Fitting a nanobody loop to a cytidyltransferase-like domain

The chemical problem at this site is to pair with an exposed β-strand, covering its nonpolar side chains while accommodating the charged helices and polar loops around it. The target is a cytidyltransferase-like domain-containing protein from Candidatus Uhrbacteria, and the binder is a nanobody. Every structure and every shift in binding described here is a computed prediction, with no measurement behind it.

Target: MTRRVLIFGTFDGFDAGHQFVIAEAAKKGSDLVVAVARDTHVQTLKKKNPKNTQEVRAKRVSEDPHVSQVVLSDETLGTYQILDEINPDVIALGFDQDALKTDITQWMHMHNRSIPIETLSYFPE

Starting nanobody: QVQLQESGGGLVQPGGSLRLSCAASGFTVSDYTMGWFRQAPGKEREFVAASYGGDGSTNYADSVKGRFTISTDNAKNTVYLQMNSLNSGDTAVYYCAAREGRPARRVIYLKPKYWGQGTQVTVSS

Folding the sequences together gives this model.
Amino acid sequence: MTRRVLIFGTFDGFDAGHQFVIAEAAKKGSDLVVAVARDTHVQTLKKKNPKNTQEVRAKRVSEDPHVSQVVLSDETLGTYQILDEINPDVIALGFDQDALKTDITQWMHMHNRSIPIETLSYFPE
Amino acid sequence: QVQLQESGGGLVQPGGSLRLSCAASGFTVSDYTMGWFRQAPGKEREFVAASYGGDGSTNYADSVKGRFTISTDNAKNTVYLQMNSLNSGDTAVYYCAAREGRPARRVIYLKPKYWGQGTQVTVSS
């Protein structure tokens, strides 16, 4: 059966680090779904506007040959509707996404959900 | 070995009808997302129609809604595109495409994994 992988990111500028993360995530399953952060959430979480709109960032991600599907993240931070709508077999998170890992883990605990979370290798550049 | 073989293309007069077939091997069409794309000379390949497997849901490009119908014959492991009321804008090479699994609900980019060789449809007076 196809294994669905979900990853999260802003993917602004789409550099070698982004390509590395996507390639590593694709090793975990053939149905790689990328959730691209919305413009408003980048402003809220990073206190700055992204260089490219969510539409431009999503299109660029879709052009990577490892990417199977692209979605936008939830409209409201902290709701995690995306987990029910995507229904991934595994969530892969970057080494630098500890806050997100904690939040998703807590949400799953409170909602009796148990999706494996795997940490992606660090890009040594 | 996933393979897709299109057939049924040809020359047709405006207002005419044509049915394209896509014989699939190496997988079961009801377990996959099946689609039709087309590429006119000098243009990018564009989405025409999709069948999302399991629940029988379909989607169509606005330019073909009401004129084209995607369907499957599970016993023959074959996908069809019935094309009615053809016009010169429908002249293109038509490609069958496939990917494992169902798309995520809210997907904005969905990449086919497998492609056929294409079959030419020419609508001319």

Numbering runs sequentially along each chain, not by an antibody scheme. The starting interface is all CDR3: binder I108 and Y109 make backbone hydrogen bonds with target V70, while R105 and R106 form salt bridges with target E85. Each step alters the baseline, the best design so far, and is compared with it. Changes are always in the binder, and target residues are marked as such.

1. Y52N+G54S changes two CDR2 residues, neither in steady contact with the target. Predicted binding is essentially unchanged, and the baseline stays. The new polar side chains make no lasting contact either, though in CDR3, R99 loses its hydrogen bond to target S68.

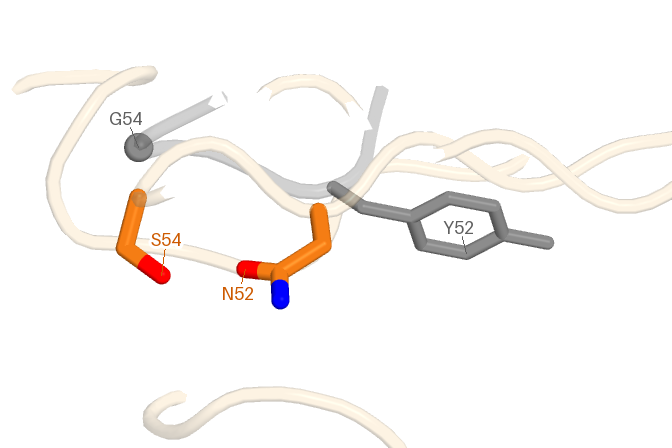
Y52N+G54S, with old side chains gray and new ones orange; target residues, blue in these close-ups, are too distant to appear here. These views use one predicted model apiece and draw its polar contacts as dashes; some don't hold up in repeat predictions, and the text doesn't count them.

2. R99H+I108S replaces an arginine that forms a salt bridge with target D31 and a hydrogen bond to target S68, and an isoleucine resting against target V70 and L72. The pair is computed to be strongly unfavorable and is dropped. No reliable pose emerges, so the new contacts are unknown. Histidine lacks arginine's reach and dependable charge, and serine offers little nonpolar surface; either could be responsible.

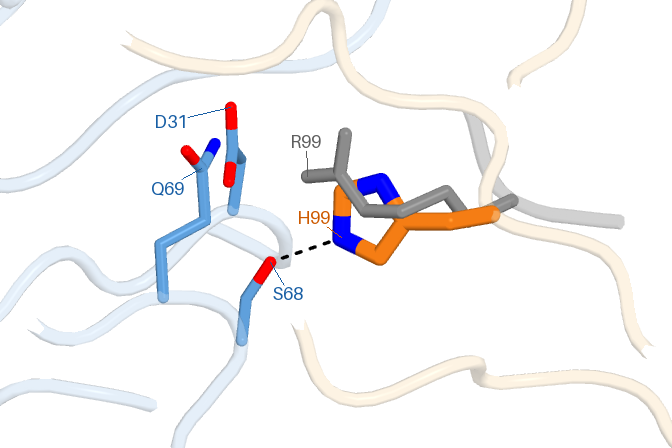
R99H beside target D31, S68 and Q69.

3. V29L+P112Y alters one residue in CDR1 and one in CDR3, both without a steady target contact. Predicted binding is improved, and this becomes the baseline. Neither new side chain engages the target, but neighboring K111 gains hydrogen bonds to the backbone of target D64 and V67. Removing proline may let the loop settle differently, although its effect cannot be separated from that of V29L.

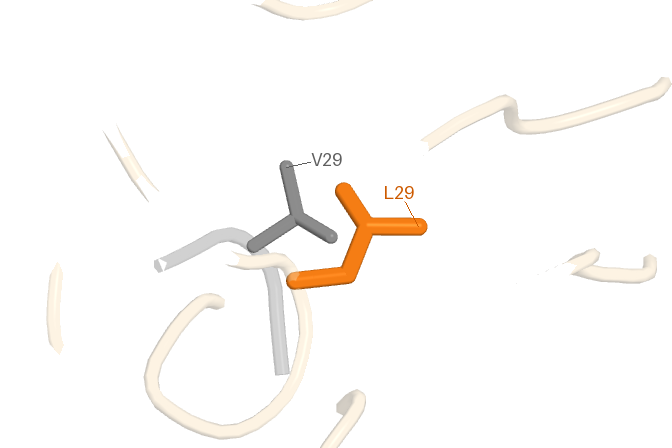
V29L, with no target residue near enough to draw.

4. R99V+V107I removes the arginine's links to target D31 and S68 and enlarges a valine lying against target Q69. Predicted binding is reduced, so neither is kept. V99 only leans on target S68, while I107 retains the contact with target Q69. Further along, A104 leaves target I86 and R105 leaves target E85. The lost polar links are a plausible cost, but so is that wider shift.

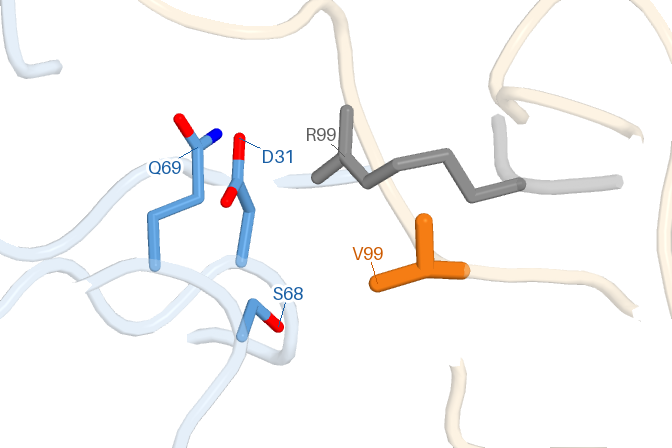
R99V with target D31, S68 and Q69.

5. E100K+I108V reverses the charge of a residue hydrogen-bonded to target T2 and shortens the isoleucine over target V70 and L72. The result is computed to be about neutral, leaving the baseline in place. K100 merely grazes target T2. V108 keeps the backbone bond and covers target V70 and V71, suggesting that a smaller branched hydrophobe can serve on this strand.

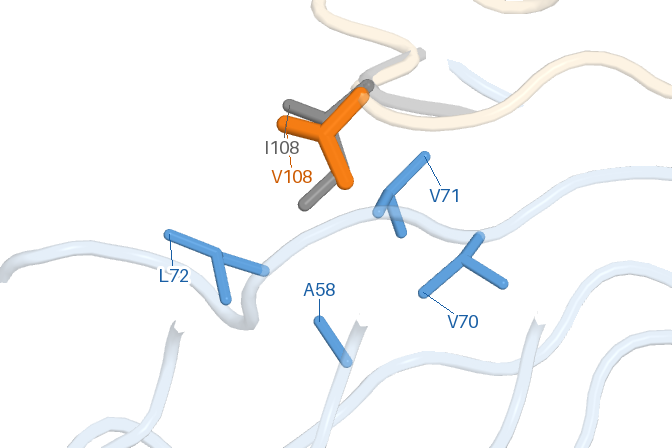
I108V among target A58, V70, V71 and L72.

6. R105K+R106E changes two arginines that contact target E85. R106 forms salt bridges with target E85 and D74 and a hydrogen bond to the backbone of target L72, but also sits near the like charge of target R38. Predicted binding is roughly unchanged, and the pair is not adopted. K105 still lies against target E85, whereas E106 hardly reaches the surface. The salt bridges seem to be worth little overall, perhaps because water competes for them and target R38 offsets the attraction.

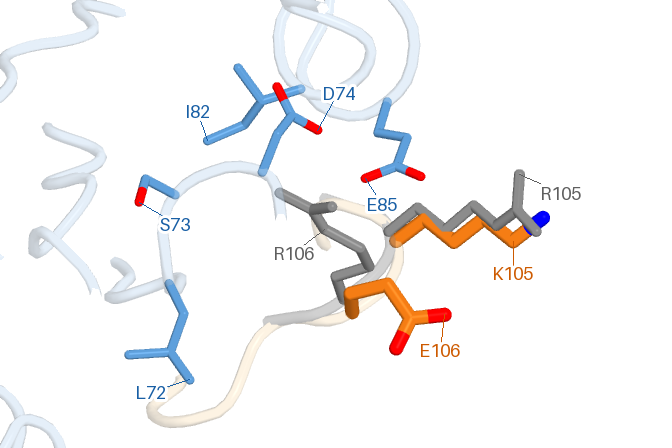
R105K+R106E near target L72, D74 and E85.

7. R106Q+Y109E removes the same salt bridges, along with a tyrosine lying across target A58, K59, S62 and V70. This is computed to be unfavorable, and the baseline stands. Q106 makes only glancing contact, E109 keeps the tyrosine's neighbors and backbone bond, and A104 and R105 lose contact with target I86 and E85. Since step 6 tolerates losing R106, suspicion falls on Y109E: a carboxylate is a poor substitute for a ring over partly nonpolar surface.

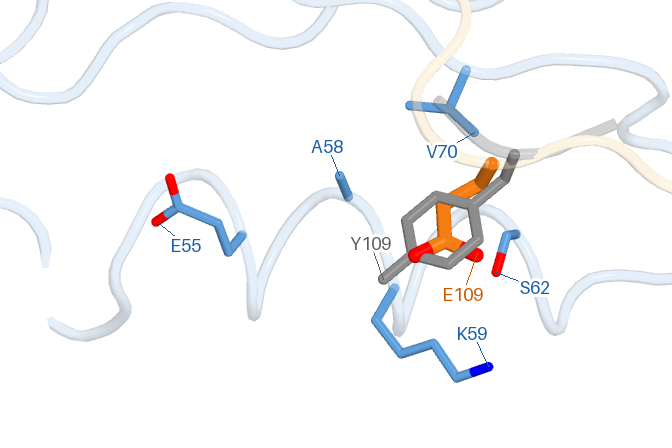
Y109E beside target E55, A58, K59, S62 and V70.

8. R106I+V107A puts a hydrophobe in place of the salt-bridging arginine and trims the valine against target Q69. Predicted binding stays about level, so nothing is carried forward. I106 fits against target V71, E85 and I86, A107 just brushes the strand, and R105 lets go of target E85. New nonpolar contact may offset what is lost, and again a positive charge at 106 looks dispensable.

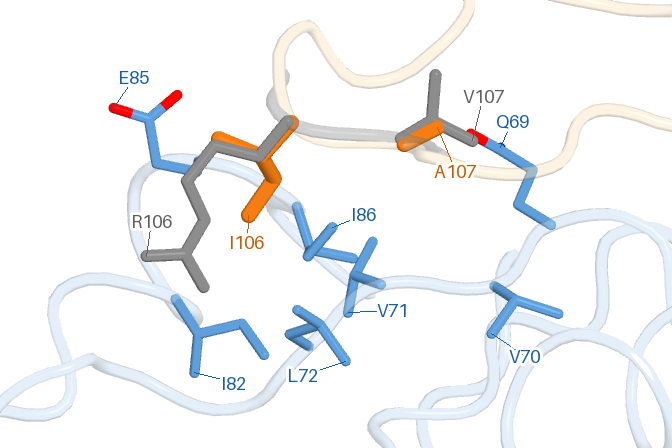
R106I+V107A along target Q69 to L72, with E85 and I86 nearby.

9. A104D+L110W changes an alanine that touches target I86 and hydrogen-bonds through its backbone to target Q69, plus a leucine against that same glutamine. Predicted binding is greatly reduced, and both are discarded. The complex has no trustworthy pose, so any explanation is tentative. Aspartate would bring charge beside nonpolar target I86 and acidic target E85, and tryptophan may be too bulky.

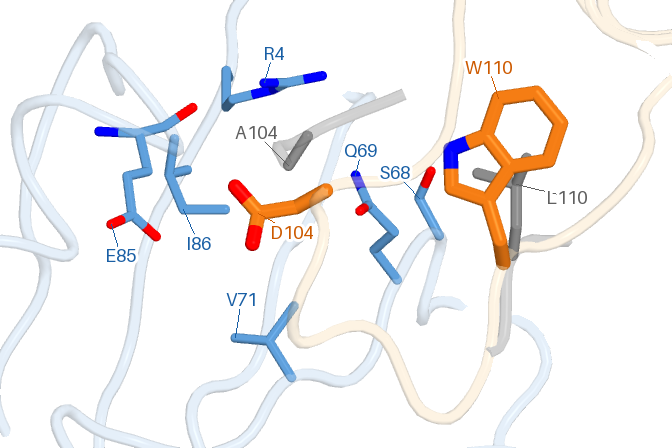
A104D+L110W with target R4, S68, Q69, E85 and I86.

10. Y109R+L110D introduces charges at the tyrosine between the target's helix and strand and at the leucine on target Q69. The combination is computed to be unfavorable and is set aside. R109 keeps the backbone bond to target V70 but misses target A58, and D110 scarcely meets the surface. R99 also loses its links to target D31 and S68. As in step 7, trading uncharged bulk for charge probably covers this patch less well.

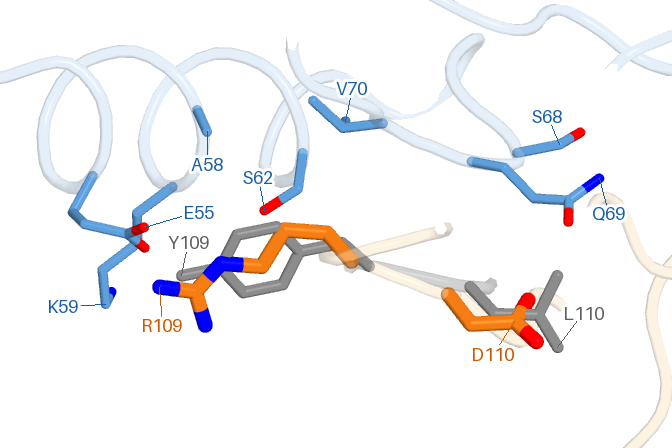
Y109R+L110D beside target A58, K59, S62, Q69 and V70.

11. R99Q+L110W neutralizes the partner of target D31 and S68 and enlarges the leucine on target Q69. Predicted binding is sharply reduced; the baseline is retained. Q99 only skims target S68, W110 still lies against target Q69, and R105 detaches from target E85. Both changes echo earlier losses, at position 99 and with this same tryptophan, so neither can be singled out.

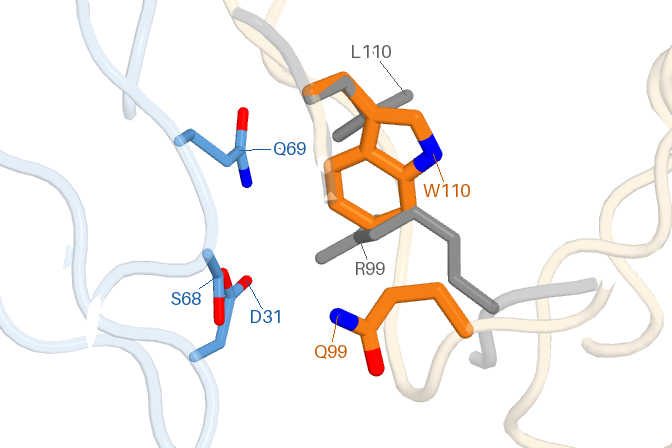
R99Q+L110W near target D31, S68 and Q69.

12. A104V+I108L enlarges the alanine beside target I86 and reshapes the isoleucine over target V70 and L72. Predicted binding is effectively unchanged, and the pair is not kept. V104 adds packing against target Q69. L108 holds the backbone bond to target V70, but its side chain meets only target L72. Modest nonpolar replacements appear acceptable here, though a gain at one could mask a loss at the other.

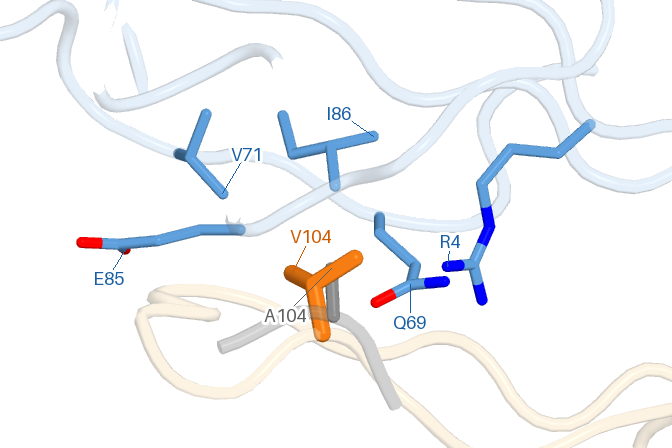
A104V with target R4, Q69, V71, E85 and I86.

13. Y52N+G54S revisits the two CDR2 residues that lack steady contacts, now alongside L29 and Y112. This time the pair is computed to be favorable, and it joins the baseline. N52 and S54 still make no steady contact, but the interface shifts: binder Y32 meets target T2, E100 moves against target D31 despite their like charges, and R99 gives up its links to target D31 and S68. R99 also leaves the like charge of target R4. These contacts do not clearly explain the gain; the contrast with step 1 suggests an indirect effect that depends on the earlier changes.

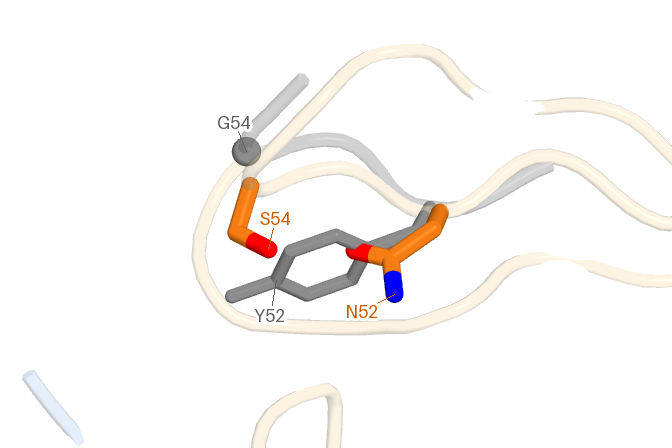
Y52N+G54S, with the earlier binder superimposed on the new pose and no target residue close enough to draw.

14. R102Q+K111H replaces two long basic residues. R102 now lies against target M1 and hydrogen-bonds to target T2, while K111 hydrogen-bonds to the backbone of target S62 and D64. The pair is computed to be highly unfavorable and is rejected. Q102 retains only its backbone bond to target R4, and H111 only its contacts with target S68. Y32 and E100 also lose target T2. The shorter side chains probably cannot reach these partners, particularly the carbonyls at the helix end that suit lysine's charge.

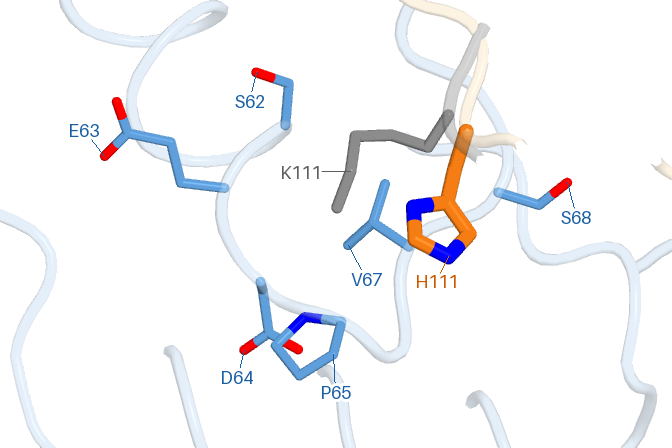
K111H beside target S62 to S68.

15. N52D+I108L adds a charge at a CDR2 position with no steady contact and changes the isoleucine now spanning target V70, V71 and L72. Predicted binding is much reduced, so the baseline holds. D52 remains unengaged, and L108 keeps its backbone bond but covers only target L72. Thinner packing could contribute, yet step 12 tolerates this leucine, leaving an indirect effect of N52D or the shifted pose as other candidates.

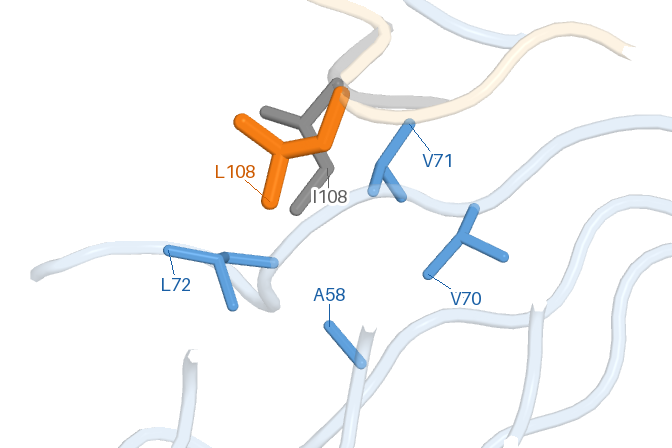
I108L with target A58, V70, V71 and L72.

16. E100H+R102V changes the glutamate that touches target T2 and D31 and the arginine on target M1 and T2. Computed to be strongly unfavorable, the pair is left behind. H100 contacts target T2, S30 and D31 and hydrogen-bonds to the backbone of target S30, while V102 keeps only the backbone bond to target R4. As in step 14, losing arginine's hold on the target's N-terminus is a likely cost, though not an isolated one.

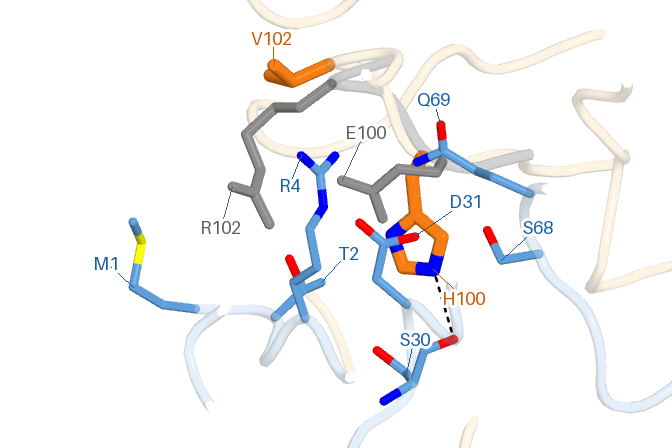
E100H+R102V near target M1, T2, R4, S30 and D31.

The best design is the baseline from step 13, carrying V29L+Y52N+G54S+P112Y. Its predicted binding is greatly improved over the start and its modelled interface is confident, although none of the four new residues steadily touches the target.

Final nanobody: QVQLQESGGGLVQPGGSLRLSCAASGFTLSDYTMGWFRQAPGKEREFVAASNGSDGSTNYADSVKGRFTISTDNAKNTVYLQMNSLNSGDTAVYYCAAREGRPARRVIYLKYKYWGQGTQVTVSS

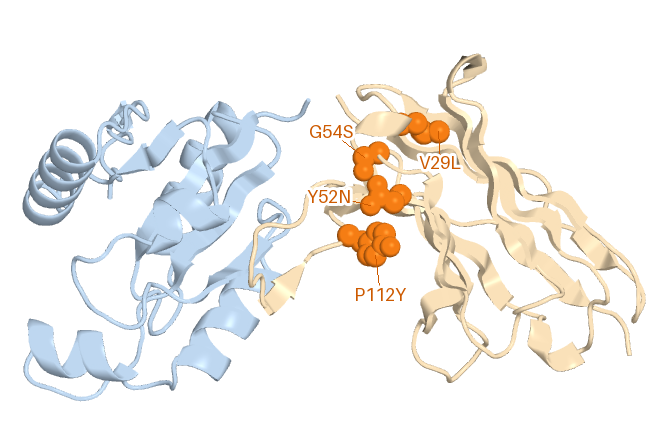
The final complex, with the target pale blue, the binder pale orange and side chains that differ from the start as orange spheres.

For this target, the predictions favor a CDR3 that pairs its backbone with target V70, with a branched hydrophobe at 108, tyrosine at 109 and leucine at 110. They favor long basic side chains on either side: R102 for the target's N-terminus and K111 for the carbonyls at the helix end. Position 104 suits a small nonpolar residue, while 106 accepts quite different chemistries. R99 is best retained on the earlier baselines, although its contacts are absent from the final pose. Changes to avoid, all judged from pairs, are charge at 109, aspartate at 52, 104 or 110, tryptophan at 110, serine at 108, and shorter side chains at 102 or 111. The predicted gains come from residues outside the contact surface, which may help by positioning the loop.